# Side-chain swaps in a minibinder against a DUF5618 protein

The target is a bacterial DUF5618 domain-containing protein, and the sequence used here may represent a single domain of it. Its binding site is mostly helical, with a few loop residues, and combines tyrosines and aliphatic side chains with many lysines and arginines.

Target sequence: MKELVRYLDNAKELLRKSPIEGNHYTDEKYVKSACGVAYLGVLKAIEEHLLKKGLTKKELPKKVEEYRNALQKYVSVHNGKLLKEFDDLYDELHIAGYYRGLLHRVDIVKGALKSAEEFIEELK

The binder has 86 residues and meets this site with three helices.

Starting design: LSEEEKEAIYSAHEDAYADAFEALRLGFLADVEAKTGITAEGYVNHDKLNPSAETLSTIQDIFDDFDALLAETMERLMEEHDEALQ

Computed backbone of the complex, before any changes:
Amino acid sequence: MKELVRYLDNAKELLRKSPIEGNHYTDEKYVKSACGVAYLGVLKAIEEHLLKKGLTKKELPKKVEEYRNALQKYVSVHNGKLLKEFDDLYDELHIAGYYRGLLHRVDIVKGALKSAEEFIEELK
Amino acid sequence: LSEEEKEAIYSAHEDAYADAFEALRLGFLADVEAKTGITAEGYVNHDKLNPSAETLSTIQDIFDDFDALLAETMERLMEEHDEALQ
Repeated sequence: MKELVRYLDNAKELLRKSPIEGNHYTDEKYVKSACGVAYLGVLKAIEEHLLKKGLTKKELPKKVEEYRNALQKYVSVHNGKLLKEFDDLYDELHIAGYYRGLLHRVDIVKGALKSAEEFIEELK
Repeated sequence: LSEEEKEAIYSAHEDAYADAFEALRLGFLADVEAKTGITAEGYVNHDKLNPSAETLSTIQDIFDDFDALLAETMERLMEEHDEALQ
């Protein structure tokens, strides 16, 4: 399995390829792909944690609702903090950043990647 | 490989990631339109839409399909990148 760090490193490298004007990235292709890659890193982190808990590869989630259920069942036990963080990353990186292509501000995009990094660190 | 050659390989692979992800994104938008009638422009400006629960469920199924393709594509490109670096 590929190293988890590699997903975030790749996303950061994609962002570096976009020019910046003022406080905005100007080449949307790199921003969109960076958000998509970072989201896959979030999913990979969940999968690696579940394997450590004893799930087999066939038992890993395949759909977003299954990832949410797995976080609730095996990881987030008290206040749902990690589940809320996942939902925020889903909305920001997956939907807004990648599929809709709505993120342009440098501080917003870098903040979203930082949030993904922090989520991944919590699952180690 | 020289440092210059490694940097060129990294740059080419970053472009390959960006191009592949954009192609899949466009494929997602095309499938949404084909299955729901929502145009790409309409989907991007989604907060002006009021789709039915059935339409939202259809879009979620398309997400699930394309997310699997994204994951497969990412793994393939990482393997190709590794092979290029030795």

All structures and all changes in binding described here come from computation, not experiment. Each variant is compared with the template, meaning the best design up to that point, and its swaps are carried forward only if it scores above that template.

## Helix 3 and the middle of helix 1

The first variant, Glu75→Val in binder helix 3, leaves predicted binding about the same. The glutamate forms a hydrogen bond with target Tyr7 and a salt bridge with target Lys44, whereas valine only grazes Tyr7. These polar contacts seem to contribute little, perhaps because water can satisfy the same groups almost equally well.

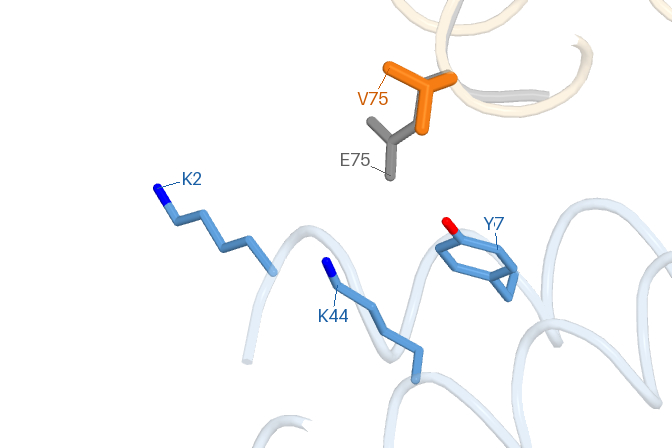
Glu75→Val beside target Lys2, Tyr7 and Lys44, with the old side chain in gray, the new one in orange and target residues in blue. These views use one predicted model apiece and draw its polar contacts as dashes; the discussion ignores those that don't recur across predictions.

Arg25→Ser, in helix 1, is predicted to diminish binding greatly. Despite the nearby positive charge of target Lys32, the arginine lies against that residue, Tyr98 and Tyr99, and hydrogen-bonds to the target backbone at Tyr98, Tyr99 and Arg100. The serine variant cannot be placed reliably on the target, so its contacts are unknown, but so short a side chain presumably cannot reach that backbone.

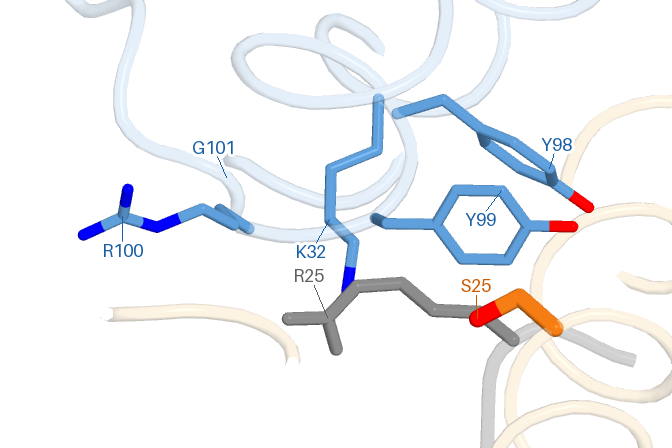
Arg25→Ser with target Lys32 and the stretch from Tyr98 to Gly101.

With His81→Gln/Asp82→Gln, near the end of helix 3, computed binding hardly moves. His81 only brushes target Arg6, while Gln81 hydrogen-bonds to both Arg6 and Asn10 of the target. At binder position 82, a salt bridge to Arg6 becomes a hydrogen bond. A gain and a loss may cancel, or neither may matter much.

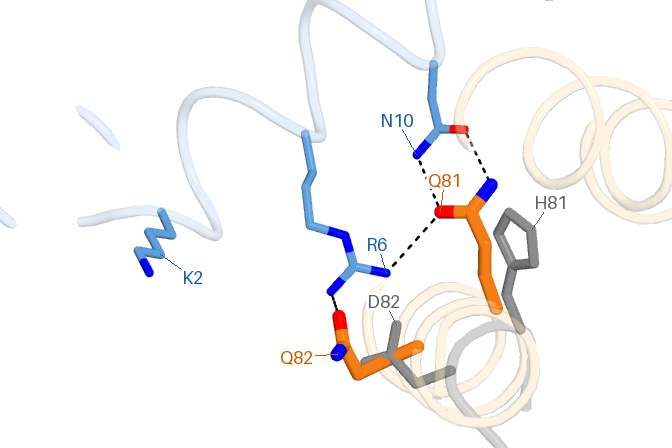
His81→Gln/Asp82→Gln near target Lys2, Arg6 and Asn10.

Asp64→Glu scores about level with the template. The longer acid still rests against target Lys63 and now forms a salt bridge with it, and binder Met78 gains contact with target Glu3. An ion pair between flexible side chains may repay little more than the cost of holding them still.

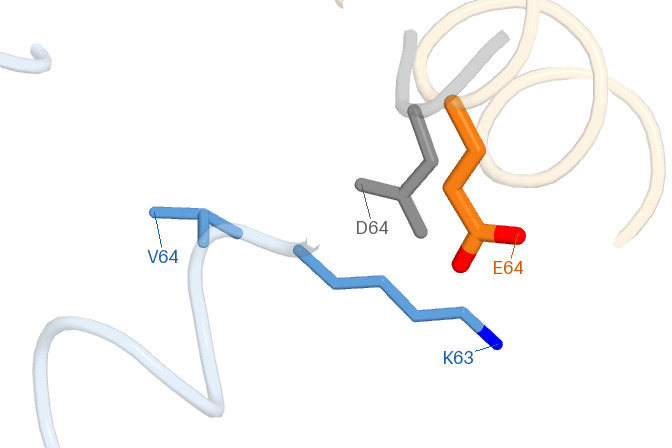
Asp64→Glu next to target Lys63 and Val64.

Predicted binding is essentially unchanged by Ala18→Gly in helix 1. The alanine sits against target Lys29 and Tyr30, and glycine leaves only faint contact with target Leu14, Lys29 and Ser33. Although glycine is generally a poorer helix former, this methyl group appears dispensable.

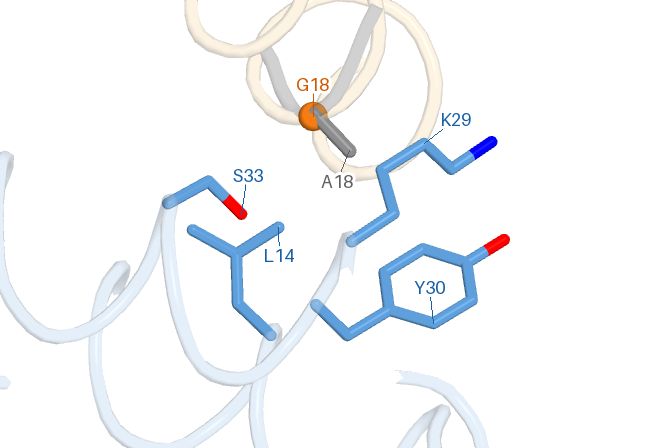
Ala18→Gly among target Leu14, Lys29, Tyr30 and Ser33.

## Around target Arg100 and Lys17

His46→Leu, in binder helix 2, makes no appreciable difference to computed binding. Both side chains lie at the margin of target Arg100. Elsewhere, binder Tyr43 settles against target Tyr99 and binder Asp64 pairs with target Lys63, without evident benefit.

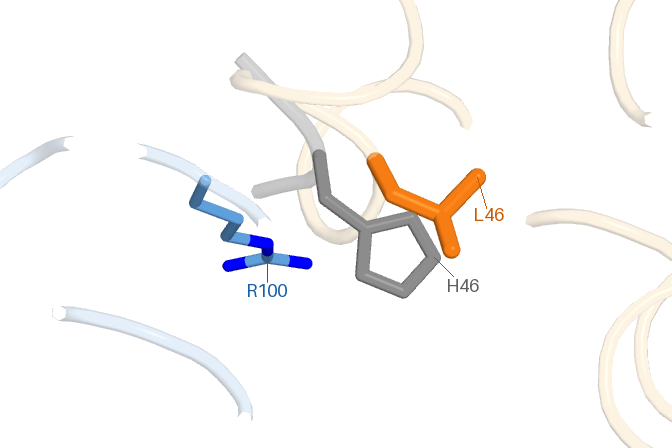
His46→Leu beside target Arg100.

The Arg25→Tyr variant scores far below the template. As with serine, no dependable model of the complex emerges. Bulk alone seems not to substitute for arginine, whose flexible chain ends in a group able to donate several hydrogen bonds to the target backbone.

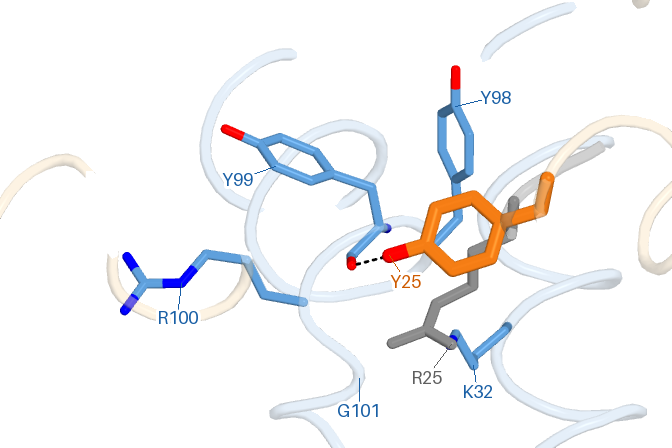
Arg25→Tyr with target Lys32, Tyr98, Tyr99 and Arg100.

Ser11→Tyr/His46→Ile is predicted to boost binding, and the variant becomes the template. Binder position 11 keeps its backbone hydrogen bond to target Lys17 but trades the serine's side-chain hydrogen bond for packing, plausibly because an aromatic ring suits the hydrocarbon stem of a lysine. Ile46, like the histidine, hardly reaches target Arg100, and the salt bridge from binder Asp64 to target Lys63 appears again. The contacts make Tyr11 a tempting explanation, but neither swap is tested alone, so the credit belongs to the pair.

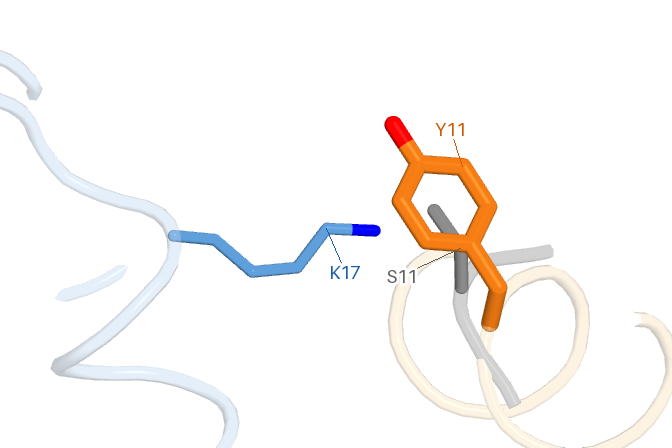
The Ser11→Tyr swap beside target Lys17.

## The surface from target Leu40 to Tyr99 and its margins

Computed binding goes down with Phe21→Asn in helix 1. The phenylalanine ring covers target Ser33, Gly36, Val37, Leu40 and Tyr98. Asparagine retains the backbone hydrogen bond to Tyr98 and adds a hydrogen bond to Ser33, but its packing shrinks to that serine, and binder Met74 loses contact with target Tyr7. A small polar group is probably a poor exchange for a ring that covers a largely nonpolar patch.

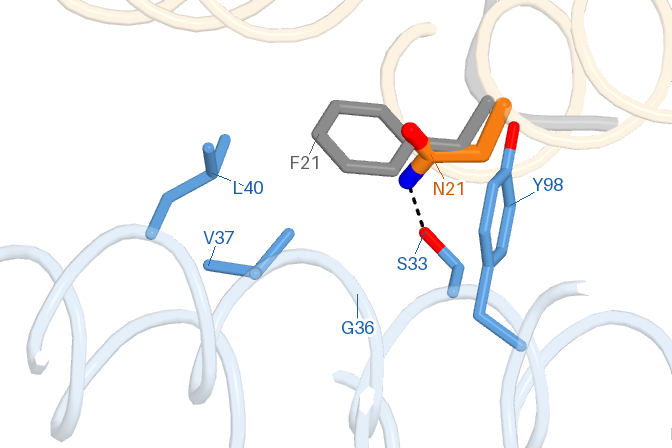
Phe21→Asn among target Ser33, Gly36, Val37, Leu40 and Tyr98.

Phe63→Thr, in helix 3, improves predicted binding and is carried forward. In the template the ring lies against target Ile95 and Tyr99, and threonine keeps only Tyr99. Nearby, however, binder Gln60 gains a hydrogen bond to target Tyr90, and binder Asp64 exchanges its salt bridge with target Lys63 for a hydrogen bond to the backbone of target Val64. Binder Leu70 also gains contact with target Leu40. The smaller residue may let the helix seat more comfortably, so that its neighbours gain more than it loses.

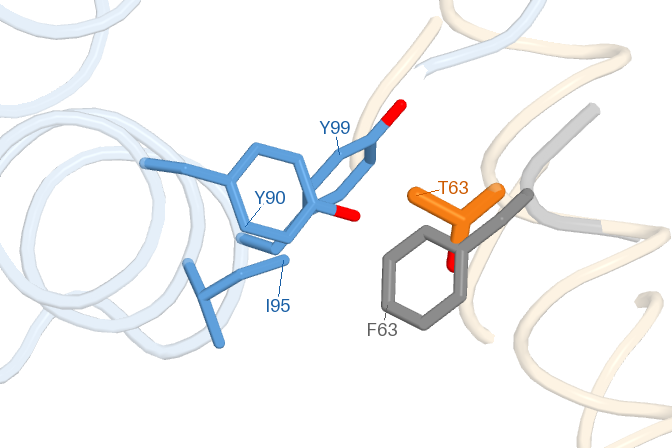
Phe63→Thr facing target Tyr90, Ile95 and Tyr99.

With Ile46→Phe, predicted binding is reduced. Isoleucine only skims target Arg100 and phenylalanine finds no lasting contact, so the likelier cause lies elsewhere. Binder Arg25 loses its hydrogen bonds to the backbone of target Tyr98 and Arg100, and binder Val44 no longer rests against Arg100. New contacts, from the backbone of binder Tyr43 to Arg100 and from binder Phe66 to target Tyr99, do not compensate. A bulky ring at the margin appears to disturb more important neighbours.

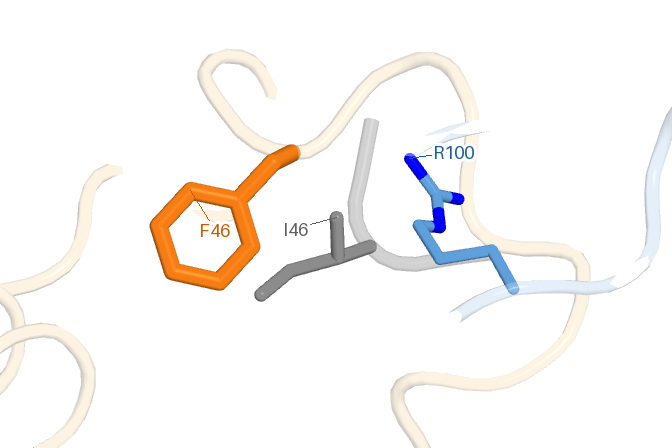
Ile46→Phe near target Arg100.

Leu70→Tyr, in helix 3, sends computed binding sharply down. Leucine fits against target Leu40 and Tyr98, and tyrosine keeps both while reaching target Gly36 and His94, with a hydrogen bond to the histidine. Meanwhile, binder Phe21 loses contact with Gly36 and Leu40, and binder Asp64 loses its bond to the backbone of target Val64. The larger side chain probably competes with Phe21 for the same space, gaining contacts at the expense of the interface as a whole.

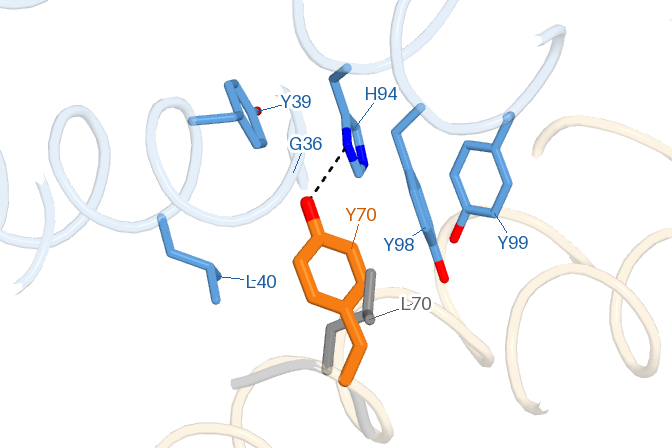
Leu70→Tyr with target Gly36, Leu40, His94 and Tyr98.

## Helix 1 along target Lys17, Lys29 and Lys32

Glu14→Leu scores above the template, and the swap is retained. Old and new side chains both lie against Glu13, Leu14 and Lys17 of the target, so the contacts alone do not explain the gain. One reading is that a leucine better matches the target's leucine and the carbon stems of its charged neighbours, while also removing a negative charge from beside target Glu13.

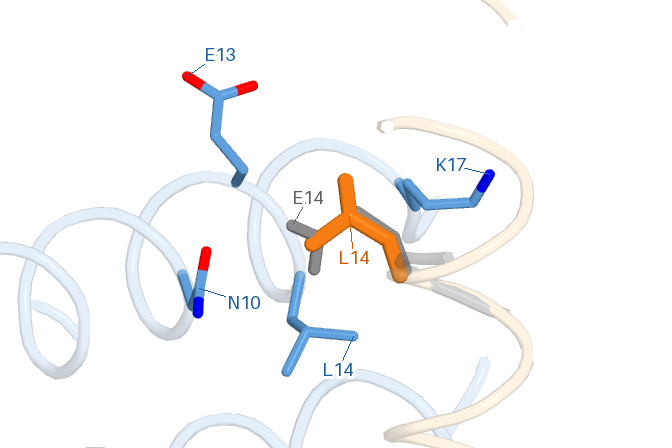
Binder swap Glu14→Leu against target Asn10, Glu13, Leu14 and Lys17.

Glu22→Lys/Ala71→Ile leaves predicted binding much as it was. The charge reversal at binder position 22 removes a salt bridge to target Lys32 but preserves packing against target Lys29. In helix 3, Ile71 reaches target Leu43, where alanine only grazes target Leu40, and binder Leu14 picks up target Asn10. Added packing may offset the lost ion pair, although the two effects cannot be separated here.

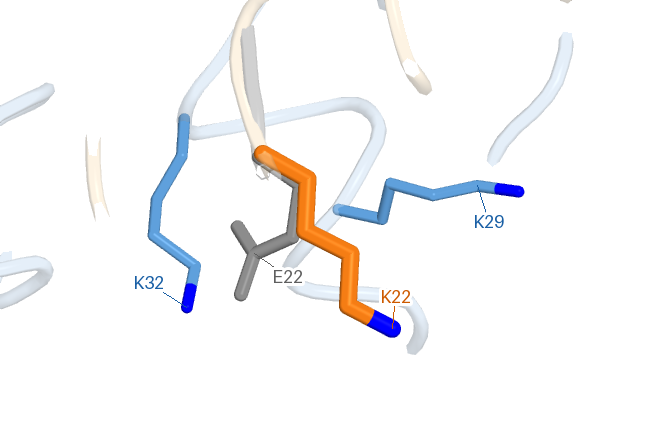
The Glu22→Lys swap beside target Lys29 and Lys32.

Arg25→Tyr, applied to the present template, is predicted to diminish binding. This time the complex can be modelled. Tyrosine preserves the packing against target Lys32, Tyr98 and Tyr99, along with the hydrogen bond from its own backbone to Tyr98, but lacks the arginine's bonds to the target backbone. Binder Glu22 also loses its salt bridge to Lys32, while binder Phe66 gains contact with Tyr99. Because the packing survives, the result suggests that much of the arginine's value lies in its polar tip.

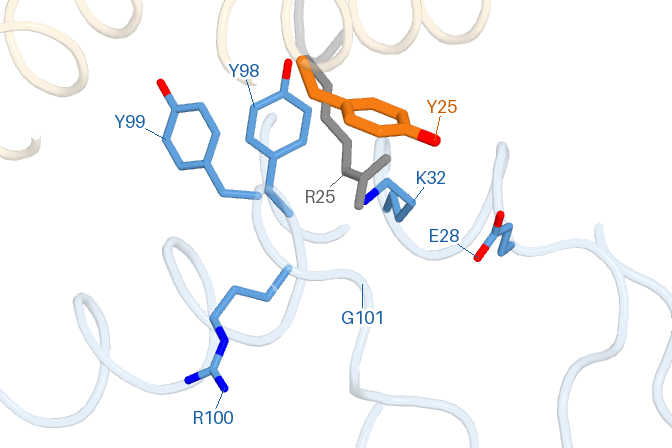
Arg25→Tyr with target Glu28, Lys32 and the stretch from Tyr98 to Gly101.

## The rim at target Lys44, Arg6 and Arg100

Computed binding stays roughly level with Ala71→Met/Glu75→Arg. Methionine extends across target Leu40, Leu43 and Lys44, a surface the alanine scarcely reaches. Arginine gives up the glutamate's salt bridge to Lys44 and finds no stable partner. Again, more packing at binder position 71 accompanies a lost ion pair, and the contribution of each is unresolved.

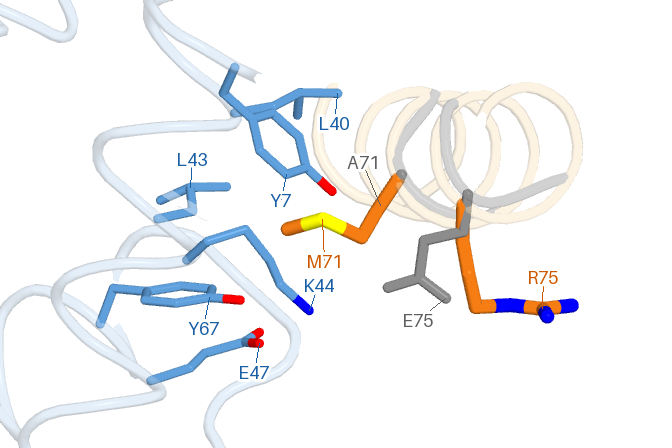
Ala71→Met/Glu75→Arg near target Tyr7, Leu40, Leu43 and Lys44.

Glu75→Asp scores about the same as the template. The shorter acid hydrogen-bonds to target Tyr7 in place of pairing with target Lys44. Together with the valine and arginine variants, this marks binder position 75 as tolerant of both size and charge.

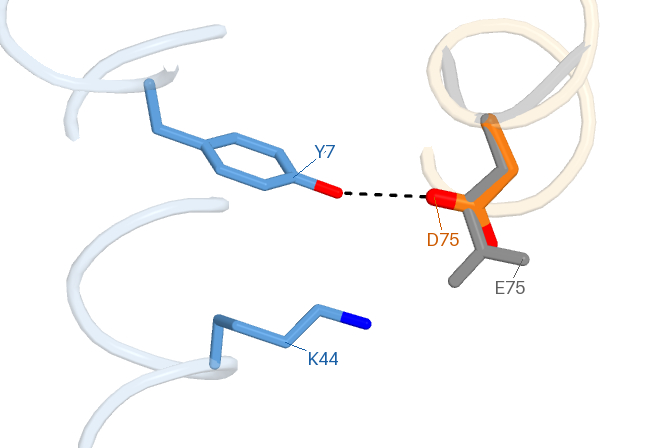
Glu75→Asp with target Tyr7 and Lys44.

For His81→Glu, predicted binding is effectively unchanged. A glancing contact with target Arg6 becomes a salt bridge, and binder Leu14 gains contact with target Asn10. As with the earlier glutamine, a new polar contact at this end of the helix brings no clear return, possibly because it remains exposed to water.

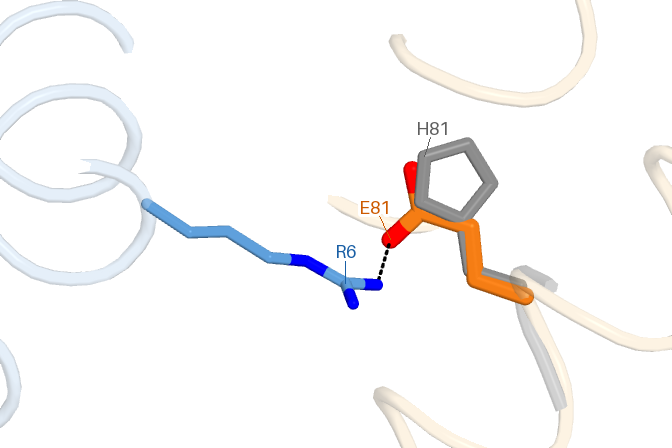
His81→Glu next to target Arg6.

Asn45→His, in helix 2, has no clear effect on computed binding. Either side chain makes only slight contact with target Arg100, which fits a peripheral role, and the new contact between binder Val44 and target Leu102 yields no evident advantage.

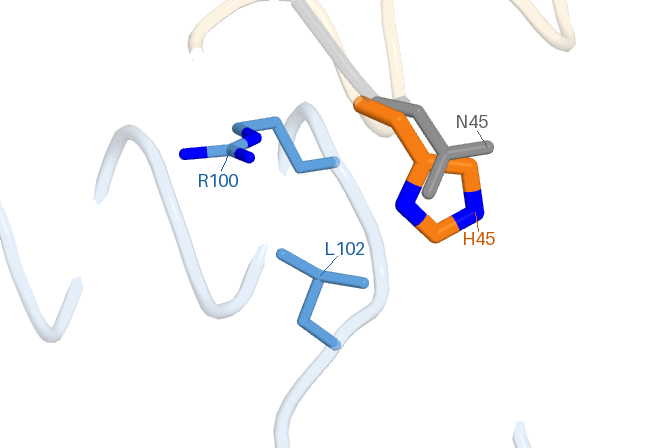
Asn45→His near target Arg100 and Leu102.

## The interface as a whole

The best design is the last template, which carries Ser11→Tyr/Glu14→Leu/His46→Ile/Phe63→Thr.

Final sequence: LSEEEKEAIYYAHLDAYADAFEALRLGFLADVEAKTGITAEGYVNIDKLNPSAETLSTIQDITDDFDALLAETMERLMEEHDEALQ

Its predicted binding is far better than that of the starting design, and its interface is modelled with confidence. Some details differ from the earlier models. Binder Tyr11 is not among the main contacts, while binder Tyr10 engages target Asn10 and Glu13. Of the contacts gained with Thr63, the bond from binder Gln60 to target Tyr90 persists and the others do not, so the explanations offered for these gains remain tentative.

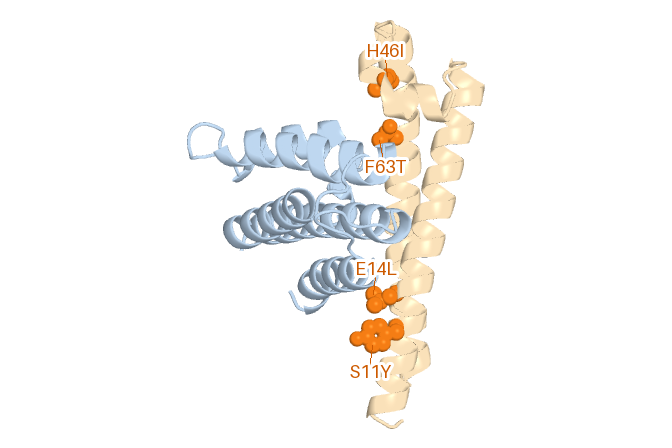
The final complex, with the target in pale blue, the binder in pale orange and the side chains that differ from the starting design as orange spheres.

The predictions favor a binder built around Arg25, Phe21 and Leu70. At position 25 they prefer arginine, which hydrogen-bonds to the target backbone from Tyr98 to Arg100, over serine or tyrosine. At position 21 they prefer a nonpolar ring over target Gly36, Val37 and Leu40, and at position 70 an aliphatic side chain that leaves room for that ring. Around these positions, they favor leucine over glutamate at 14, threonine over phenylalanine at 63, and tyrosine at 11 together with isoleucine at 46.

The changes to avoid, on the same computed evidence, are replacing binder Arg25, putting a small polar residue at 21, and introducing a bulky aromatic at 46 or 70. Binder positions 18, 45, 64, 75 and 81 tolerate the swaps tried, as do 22, 71 and 82 within paired variants. Although the site is rich in positive charge, adding salt bridges at its rim brings no clear predicted gain; the models favor well-fitted packing and intact hydrogen bonds from Arg25 to the target backbone.